# Side-chain replacements in a nanobody against a DUF982 protein

The target was a DUF982 domain-containing protein from Rhizobiaceae.

Target sequence: MLINTWSRPVQIELGPSGSRSVNGPFEAMIYLTDLWPNRSGLHFIRARNACKAAVAGRKNPEDARSEFLAAAKEIQDATR

Starting nanobody, numbered sequentially rather than by an antibody scheme: EVQLVESGGGLVQPGGSLRLSCAASGRTDSIIYMAWYRQAPGKGRELVAGIFGKTITNYADSVKGRFTISRDNAKNTLYLQMNSLRPEDTAVYYCVAAKSVYSSGGIIRESEIDYWGQGTLVTVSS

Computed backbone of the complex, before any changes:
């Protein structure tokens, strides 16, 4: 089982609690699976797949981080 | 802050069933993990079942197939359905919550828990 924390957390803006720090692909997968506001974006789909692969040890966690950053930006761009 | 209040404990015979409830209040939107821990007399606390987000669950091997964790997000309530109870299930059961998950593979350490309920006693005795 790979270590599943990122060298630098990703900050995301969800719900009334404001900014949240996401520390790795497992935590990201929780957000993408159950807590994401828009499940139809291209970057959402890529991030979900990348984070699932990283959790399973099939993908470098830092590559999954890059995909998750794109998904986080996707929801920020959509909310204006 | 988050407050957790357990209910549903009691005395039950071996083979019986109980359903525990945990009402969560406060800033619950910051919570990404909820779980049930238990502490038997003279023993340490141990994980019973946990839920990440709304749907991702895990269970201790000793309760698999007998206990079911679930969550009603509309009511901010966590449940533990306990079936086929055994005397070794006797413990104080704690509802817990966490804002972050650092561990991989769904293994959460007690040190990662941010909030603890007061506990509810379950006694399984003939």

All structures and binding effects described here were computed, and none was tested in an experiment.

1. The first mutant was G53->R + G106->W. In the starting nanobody, G53 in CDR2 grazed target I30 and D34, and G106 in CDR3 grazed target F26. The pair was predicted to weaken binding greatly, and the starting design remained the running best. No reliable bound arrangement emerged. Glycine fits tight spaces and unusual backbone turns, so either site may have been unable to hold a large side chain.

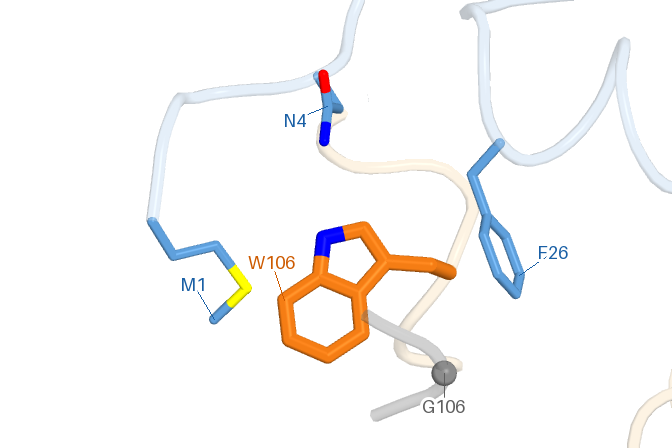
G106->W laid onto the earlier design's pose near target M1, N4 and F26, with the old side chain gray, the new one orange and target residues blue. The close-ups each come from a single predicted structure, whose polar contacts are dashed; only those that persist from model to model count as bonds in the text.

2. S100->R + G105->N changed two CDR3 residues: S100 lightly touched target N23 and E27, and G105 brushed target F26. Predicted binding strengthened, and this mutant became the running best. R100 formed a salt bridge with target E27 and a hydrogen bond to the backbone of target S21, packing against both, while N105 stayed peripheral. Binder V101 gained a backbone hydrogen bond to target N23 as binder Y102 stopped packing there. Pairing arginine with an acid plausibly helped, although neither replacement was tried alone.

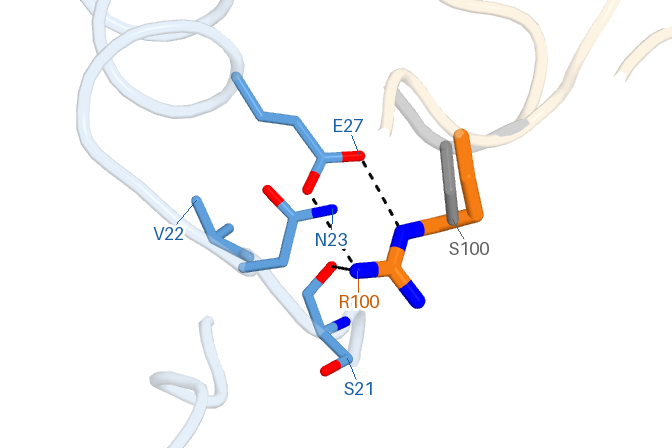
S100->R beside target S21, V22, N23 and E27.

3. G53->K + R100->Y replaced the glycine near target I30 and D34, along with the arginine that engaged target S21 and E27. A large weakening of binding was predicted, so neither was kept. The nanobody could not be placed with confidence. Tyrosine cannot supply a salt bridge, and lysine may have crowded the CDR2 loop; either could account for the loss.

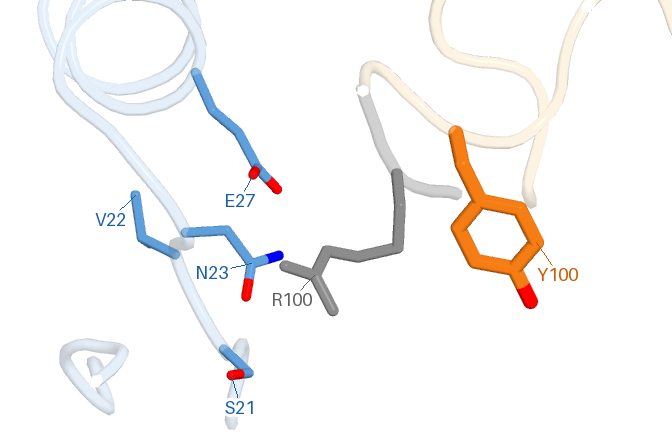
R100->Y with target S21, V22, N23 and E27.

4. Next came D29->E + V101->N. D29 in CDR1 rested against target P16 and hydrogen-bonded to target S17 and R20. V101 in CDR3 packed against target F26 and I30, with its backbone bonded to target N23 and E27. The mutant was predicted to weaken binding sharply and was dropped. Its bound position was uncertain, but polar asparagine probably suited the hydrophobic patch poorly, and the longer acid may have disturbed CDR1.

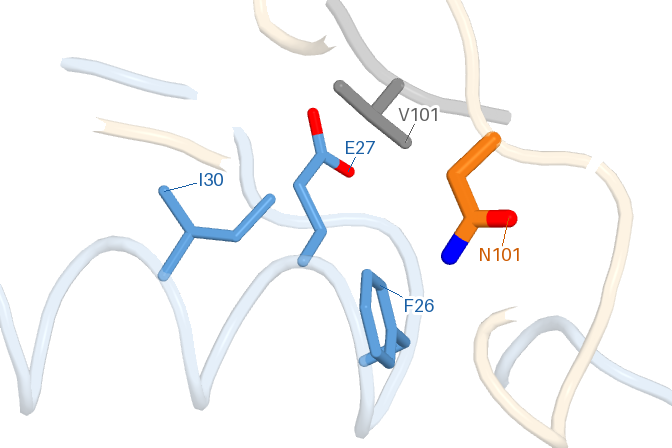
V101->N near target F26, E27 and I30.

5. In F52->D + S104->F, the outgoing CDR2 phenylalanine lay against target F26 and I30, and the CDR3 serine against target N4. Modeled binding weakened severely, leaving the running best unchanged. There was no dependable complex to inspect. The likelier cause was aspartate, since burying a charge against nonpolar side chains strips away its water without offering a partner.

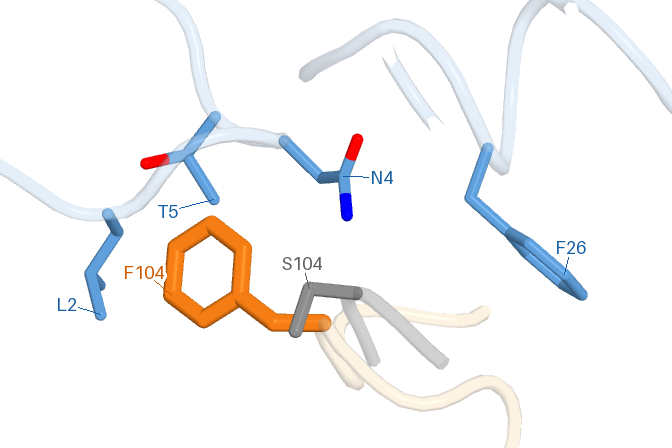
S104->F superimposed on the earlier design's pose, with target L2, N4, T5 and F26.

6. T55->K + R100->K altered the CDR2 threonine that hydrogen-bonded to target D34 and the arginine paired with target E27. Predicted binding was essentially unchanged, and the running best stood. K100 preserved the salt bridge and the bond to the target S21 backbone, suggesting that either long, positive side chain could serve. K55 kept only its backbone bond to target D34 but packed against target T33, while binder K54 reached target L35. These gains may have offset the lost threonine contacts.

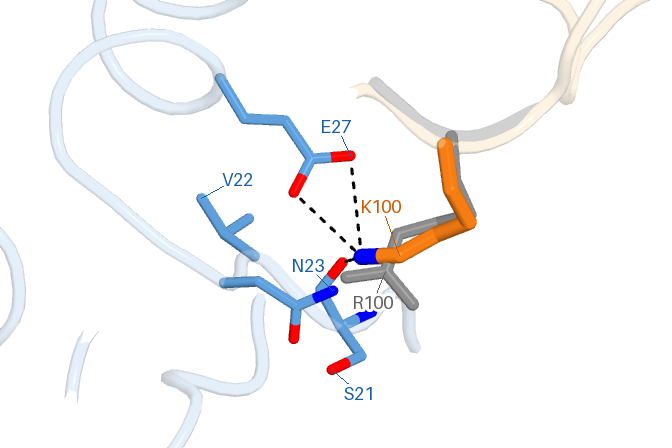
R100->K alongside target S21, V22, N23 and E27.

7. I32->M + G106->I involved a CDR1 isoleucine nestled against target E27, I30 and Y31, and the glycine skimming target F26. Together they were predicted to weaken binding greatly and were set aside. No convincing pose was found. Flexible methionine may have fitted the target helix less snugly than branched isoleucine, or binder position 106 may have lacked room for a side chain.

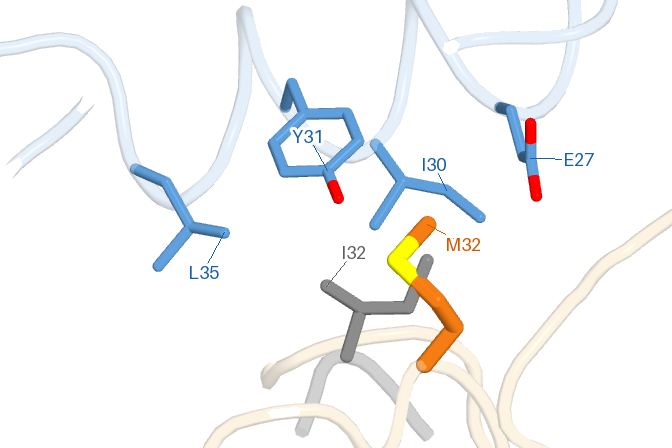
I32->M among target E27, I30, Y31 and L35.

8. D29->V + S104->Y exchanged the aspartate contacting target P16, S17 and R20 and the serine touching target N4. The prediction showed little change in binding, and neither replacement was adopted. V29 retained only the backbone hydrogen bond to target R20, while Y104 packed against target L2 and N4. Either the aspartate side chain contributed little, or the added aromatic packing made up for it.

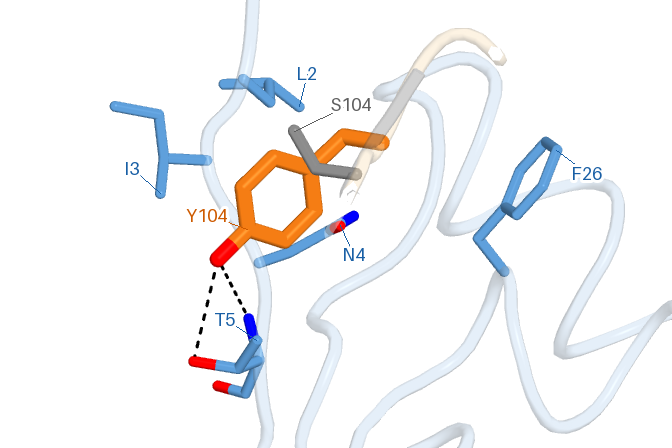
S104->Y with target L2, I3, N4, T5 and F26.

9. F52->Y + S104->Y combined the same replacement beside target N4 with a hydroxyl on the ring contacting target F26 and I30. Binding was expected to stay about level, so the running best was retained. Y52 kept the phenylalanine's partners, and Y104 again lay against target L2 and N4. The hydrophobic patch apparently accepted either ring, while extra contact near the target's N-terminus brought no evident benefit.

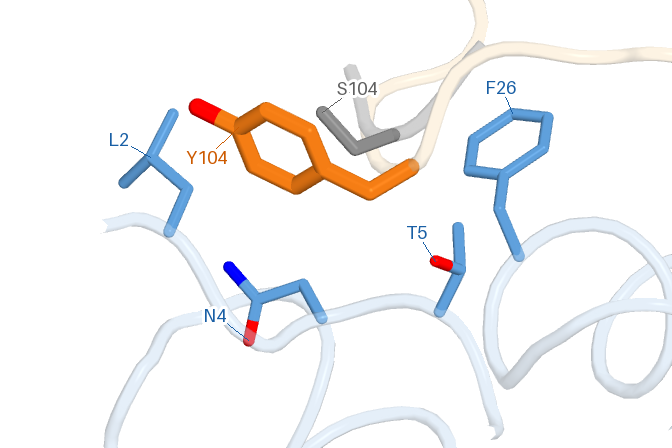
S104->Y next to target L2, N4, T5 and F26.

10. S30->R + K54->Y changed a CDR1 serine that just reached target S17 and a CDR2 lysine that packed against target D34 and bonded to it through the backbone. This mutant was predicted to strengthen binding and became the running best. R30 hydrogen-bonded to the backbone of target S17 and S19 and packed against target R20, despite their like charges. Y54 kept the lysine's contacts and added target L35. Both extended the interface, so either could have contributed.

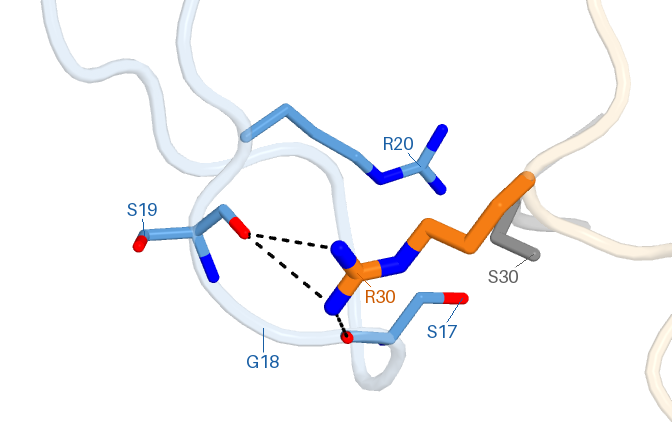
S30->R beside target S17, G18, S19 and R20.

11. F52->N + G106->L replaced the ring against target F26 and I30 and the glycine at the edge of target F26. Computed binding was far weaker, and the mutant was discarded. Its placement on the target was unresolved. Asparagine, though uncharged, probably could not reproduce the ring's hydrophobic packing, but filling the glycine site was an equally possible cause.

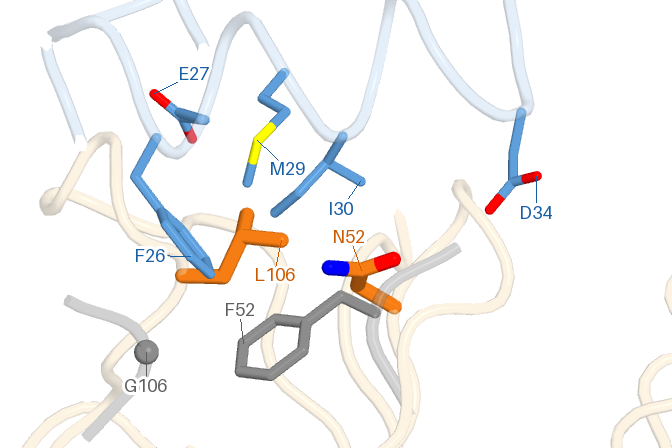
F52->N + G106->L laid onto the earlier design's pose, with target F26, E27, M29, I30 and D34.

12. F52->I + S104->Y again removed the ring contacting target F26 and I30, together with a serine that now only brushed target F26 and V55. The combination was predicted to weaken binding greatly and was not kept. No trustworthy pose resulted. Because Y104 had been tolerated in mutants 8 and 9, albeit in an earlier background, suspicion fell on isoleucine. Binder position 52 seemed to need a flat aromatic ring as well as hydrophobicity.

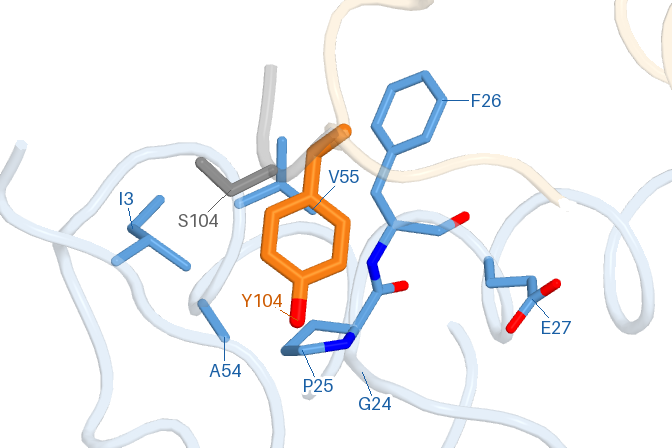
S104->Y overlaid on the earlier design's pose, near target I3, P25, F26 and V55.

13. F52->Y + S104->G revisited the ring on target F26 and I30 and the serine loosely adjoining target F26 and V55. Binding was predicted to strengthen, making this the running best. Y52 packed as phenylalanine had, G104 grazed target N4, T5 and F26, and binder Y102 gained a backbone hydrogen bond to target N23. Glycine may have let CDR3 settle into that bond, though a contribution from Y52 could not be excluded.

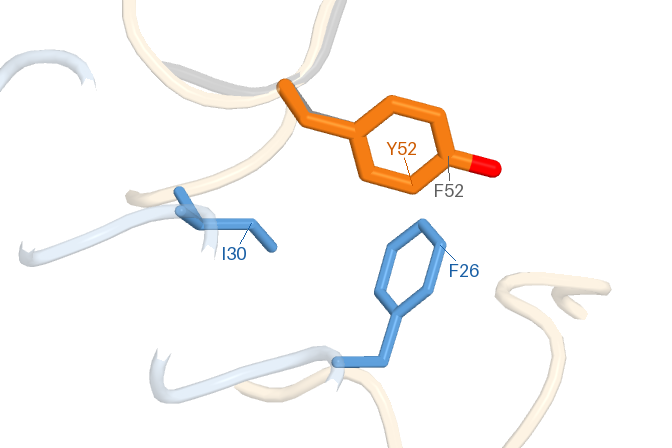
F52->Y with target F26 and I30.

14. In D29->E + V101->K, the original aspartate hydrogen-bonded to target S17 and formed a salt bridge with target R20, while the valine covered target F26 and I30. Predicted binding weakened drastically, and the running best held. The model gave no credible placement. A charge on the hydrophobic patch was a likely cause, but E29 was also present in mutant 4 and might have contributed to both losses.

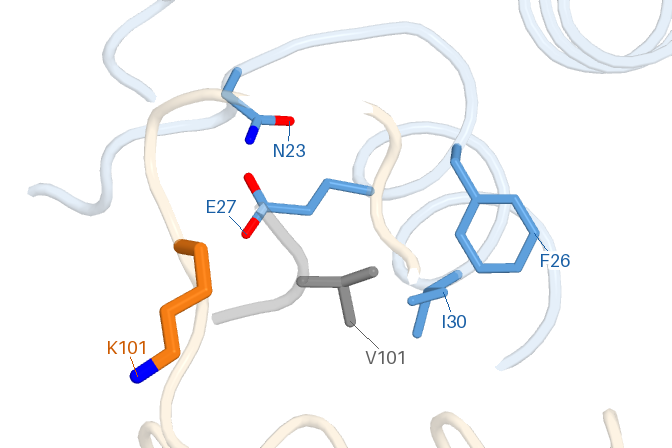
V101->K laid onto the earlier design's pose, with target N23, F26, E27 and I30.

15. R100->S + G104->L reverted the arginine paired with target E27 and enlarged the glycine near target N4, T5 and F26. The mutant was predicted to weaken binding and was passed over. S100 made only faint contact, and although L104 packed against target N4, P25 and V55, binder V101 and Y102 lost their backbone bonds to target N23. The added packing apparently could not repay the loss of those bonds and the salt bridge.

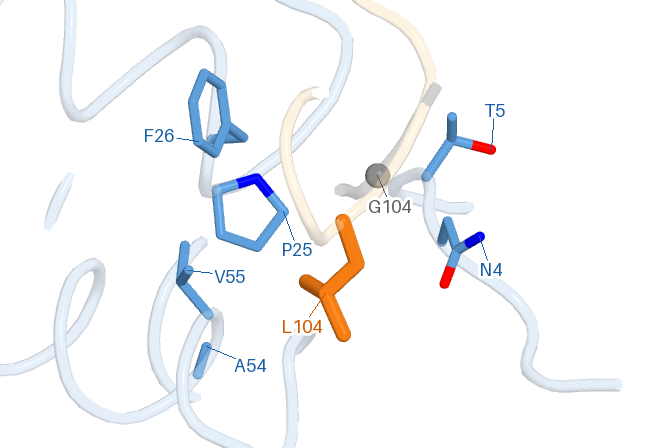
G104->L among target N4, T5, P25, F26, A54 and V55.

16. R30->Y + G106->L replaced the arginine bonded to the backbone of target S17 and S19 and the glycine grazing target F26. Much weaker binding was predicted, so both were rejected. Y30 kept the bond to target S17 but not S19, L106 packed against target F26, and binder Y102 lost its bond to target N23. Leucine may have gained its contact by displacing CDR3, with the loss of arginine possibly adding to the cost.

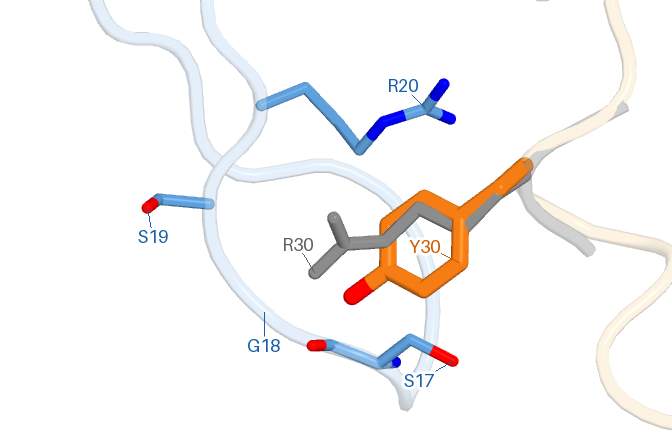
R30->Y near target S17, G18, S19 and R20.

17. G53->Y + G106->Q put side chains on the glycine bordering target I30 and D34 and the one bordering target F26. This was predicted to weaken binding severely, and the running best stayed in place. No well-defined complex formed in the model. The echo of mutant 1, with different chemistry at each site, suggested a problem of space or backbone shape at one or both.

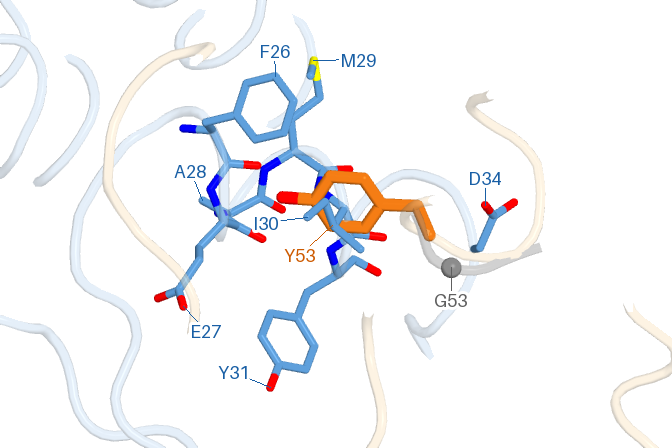
G53->Y superimposed on the earlier design's pose, with target residues including E27, I30, Y31 and D34.

18. R30->S + G104->L removed the arginine contacting target S17, S19 and R20, and the glycine close to target N4, T5 and F26. Modeled binding weakened, and neither replacement was carried forward. S30 had no lasting target contact, L104 packed against target N4 and P25, and binder Y102 again lost its bond to target N23. Both the missing arginine contacts and a less adaptable CDR3 may have mattered.

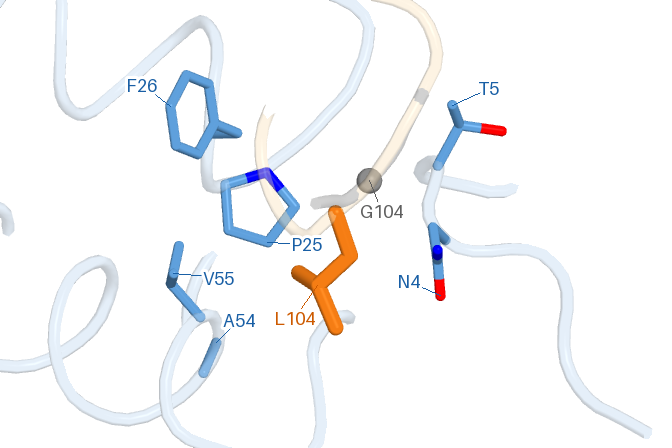
G104->L beside target N4, T5, P25, F26, A54 and V55.

19. Y54->R + V101->E introduced charges where tyrosine lay against target D34 and L35 and valine against target F26 and I30. The pair was predicted to weaken binding greatly and was dropped. R54 bonded to the target D34 backbone but lost target L35, while E101 kept its backbone bonds but lost target I30. Binder T55 and Y102 lost backbone bonds, although binder N105 gained a hydrogen bond to target N4. Reduced hydrophobic packing, and an acid placed near target E27, probably outweighed that gain.

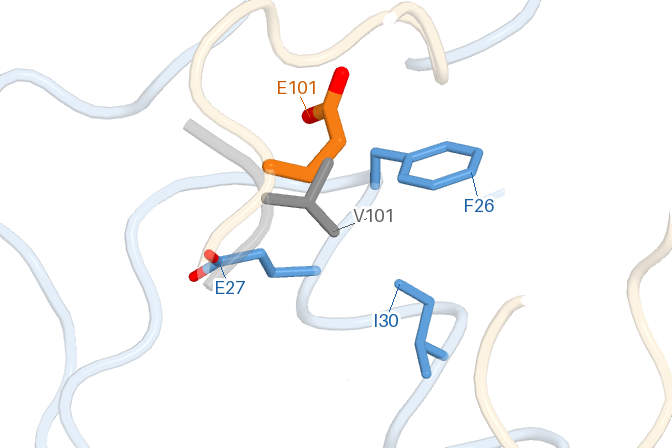
V101->E with target F26, E27 and I30.

The best design overall was mutant 13, carrying S30->R + F52->Y + K54->Y + S100->R + S104->G + G105->N. It was predicted to bind far more strongly than the starting nanobody, with moderate confidence in the modeled interface.

Final sequence: EVQLVESGGGLVQPGGSLRLSCAASGRTDRIIYMAWYRQAPGKGRELVAGIYGYTITNYADSVKGRFTISRDNAKNTLYLQMNSLRPEDTAVYYCVAAKRVYSGNGIIRESEIDYWGQGTLVTVSS

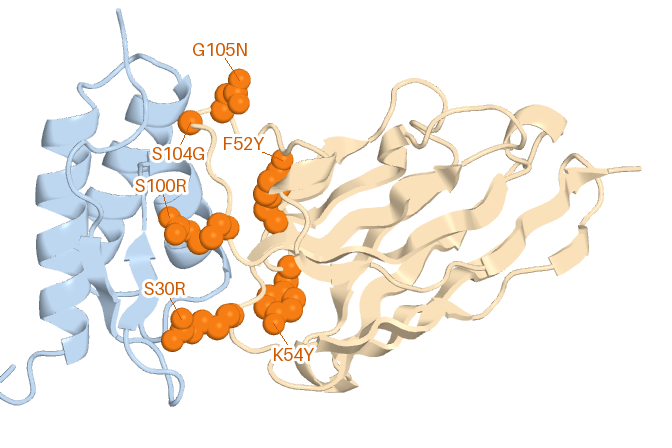
The final complex, with the target pale blue, the binder pale orange and the side chains that differ from the start as orange spheres.

The predictions favored a binder that covered the target's helical F26 and I30 patch with an aromatic ring at position 52 and valine at 101, with I32 packed alongside. Around that core, they favored arginine or lysine at binder position 100 for target E27, and backbone hydrogen bonds from CDR2 to target D34 and from CDR3 to target N23. Binder R30 and Y54, favored as a pair, extended the interface to the target's S17 to R20 stretch and to its L35. Glycine at binder position 104 appeared to suit CDR3 better than added bulk, while positions 29 and 55 tolerated some change.

The predictions argued against polar or charged side chains at binder position 101, nonaromatic ones at 52, and large ones in place of G53 or G106. Because replacements always came in pairs, these preferences for individual positions remained inferences.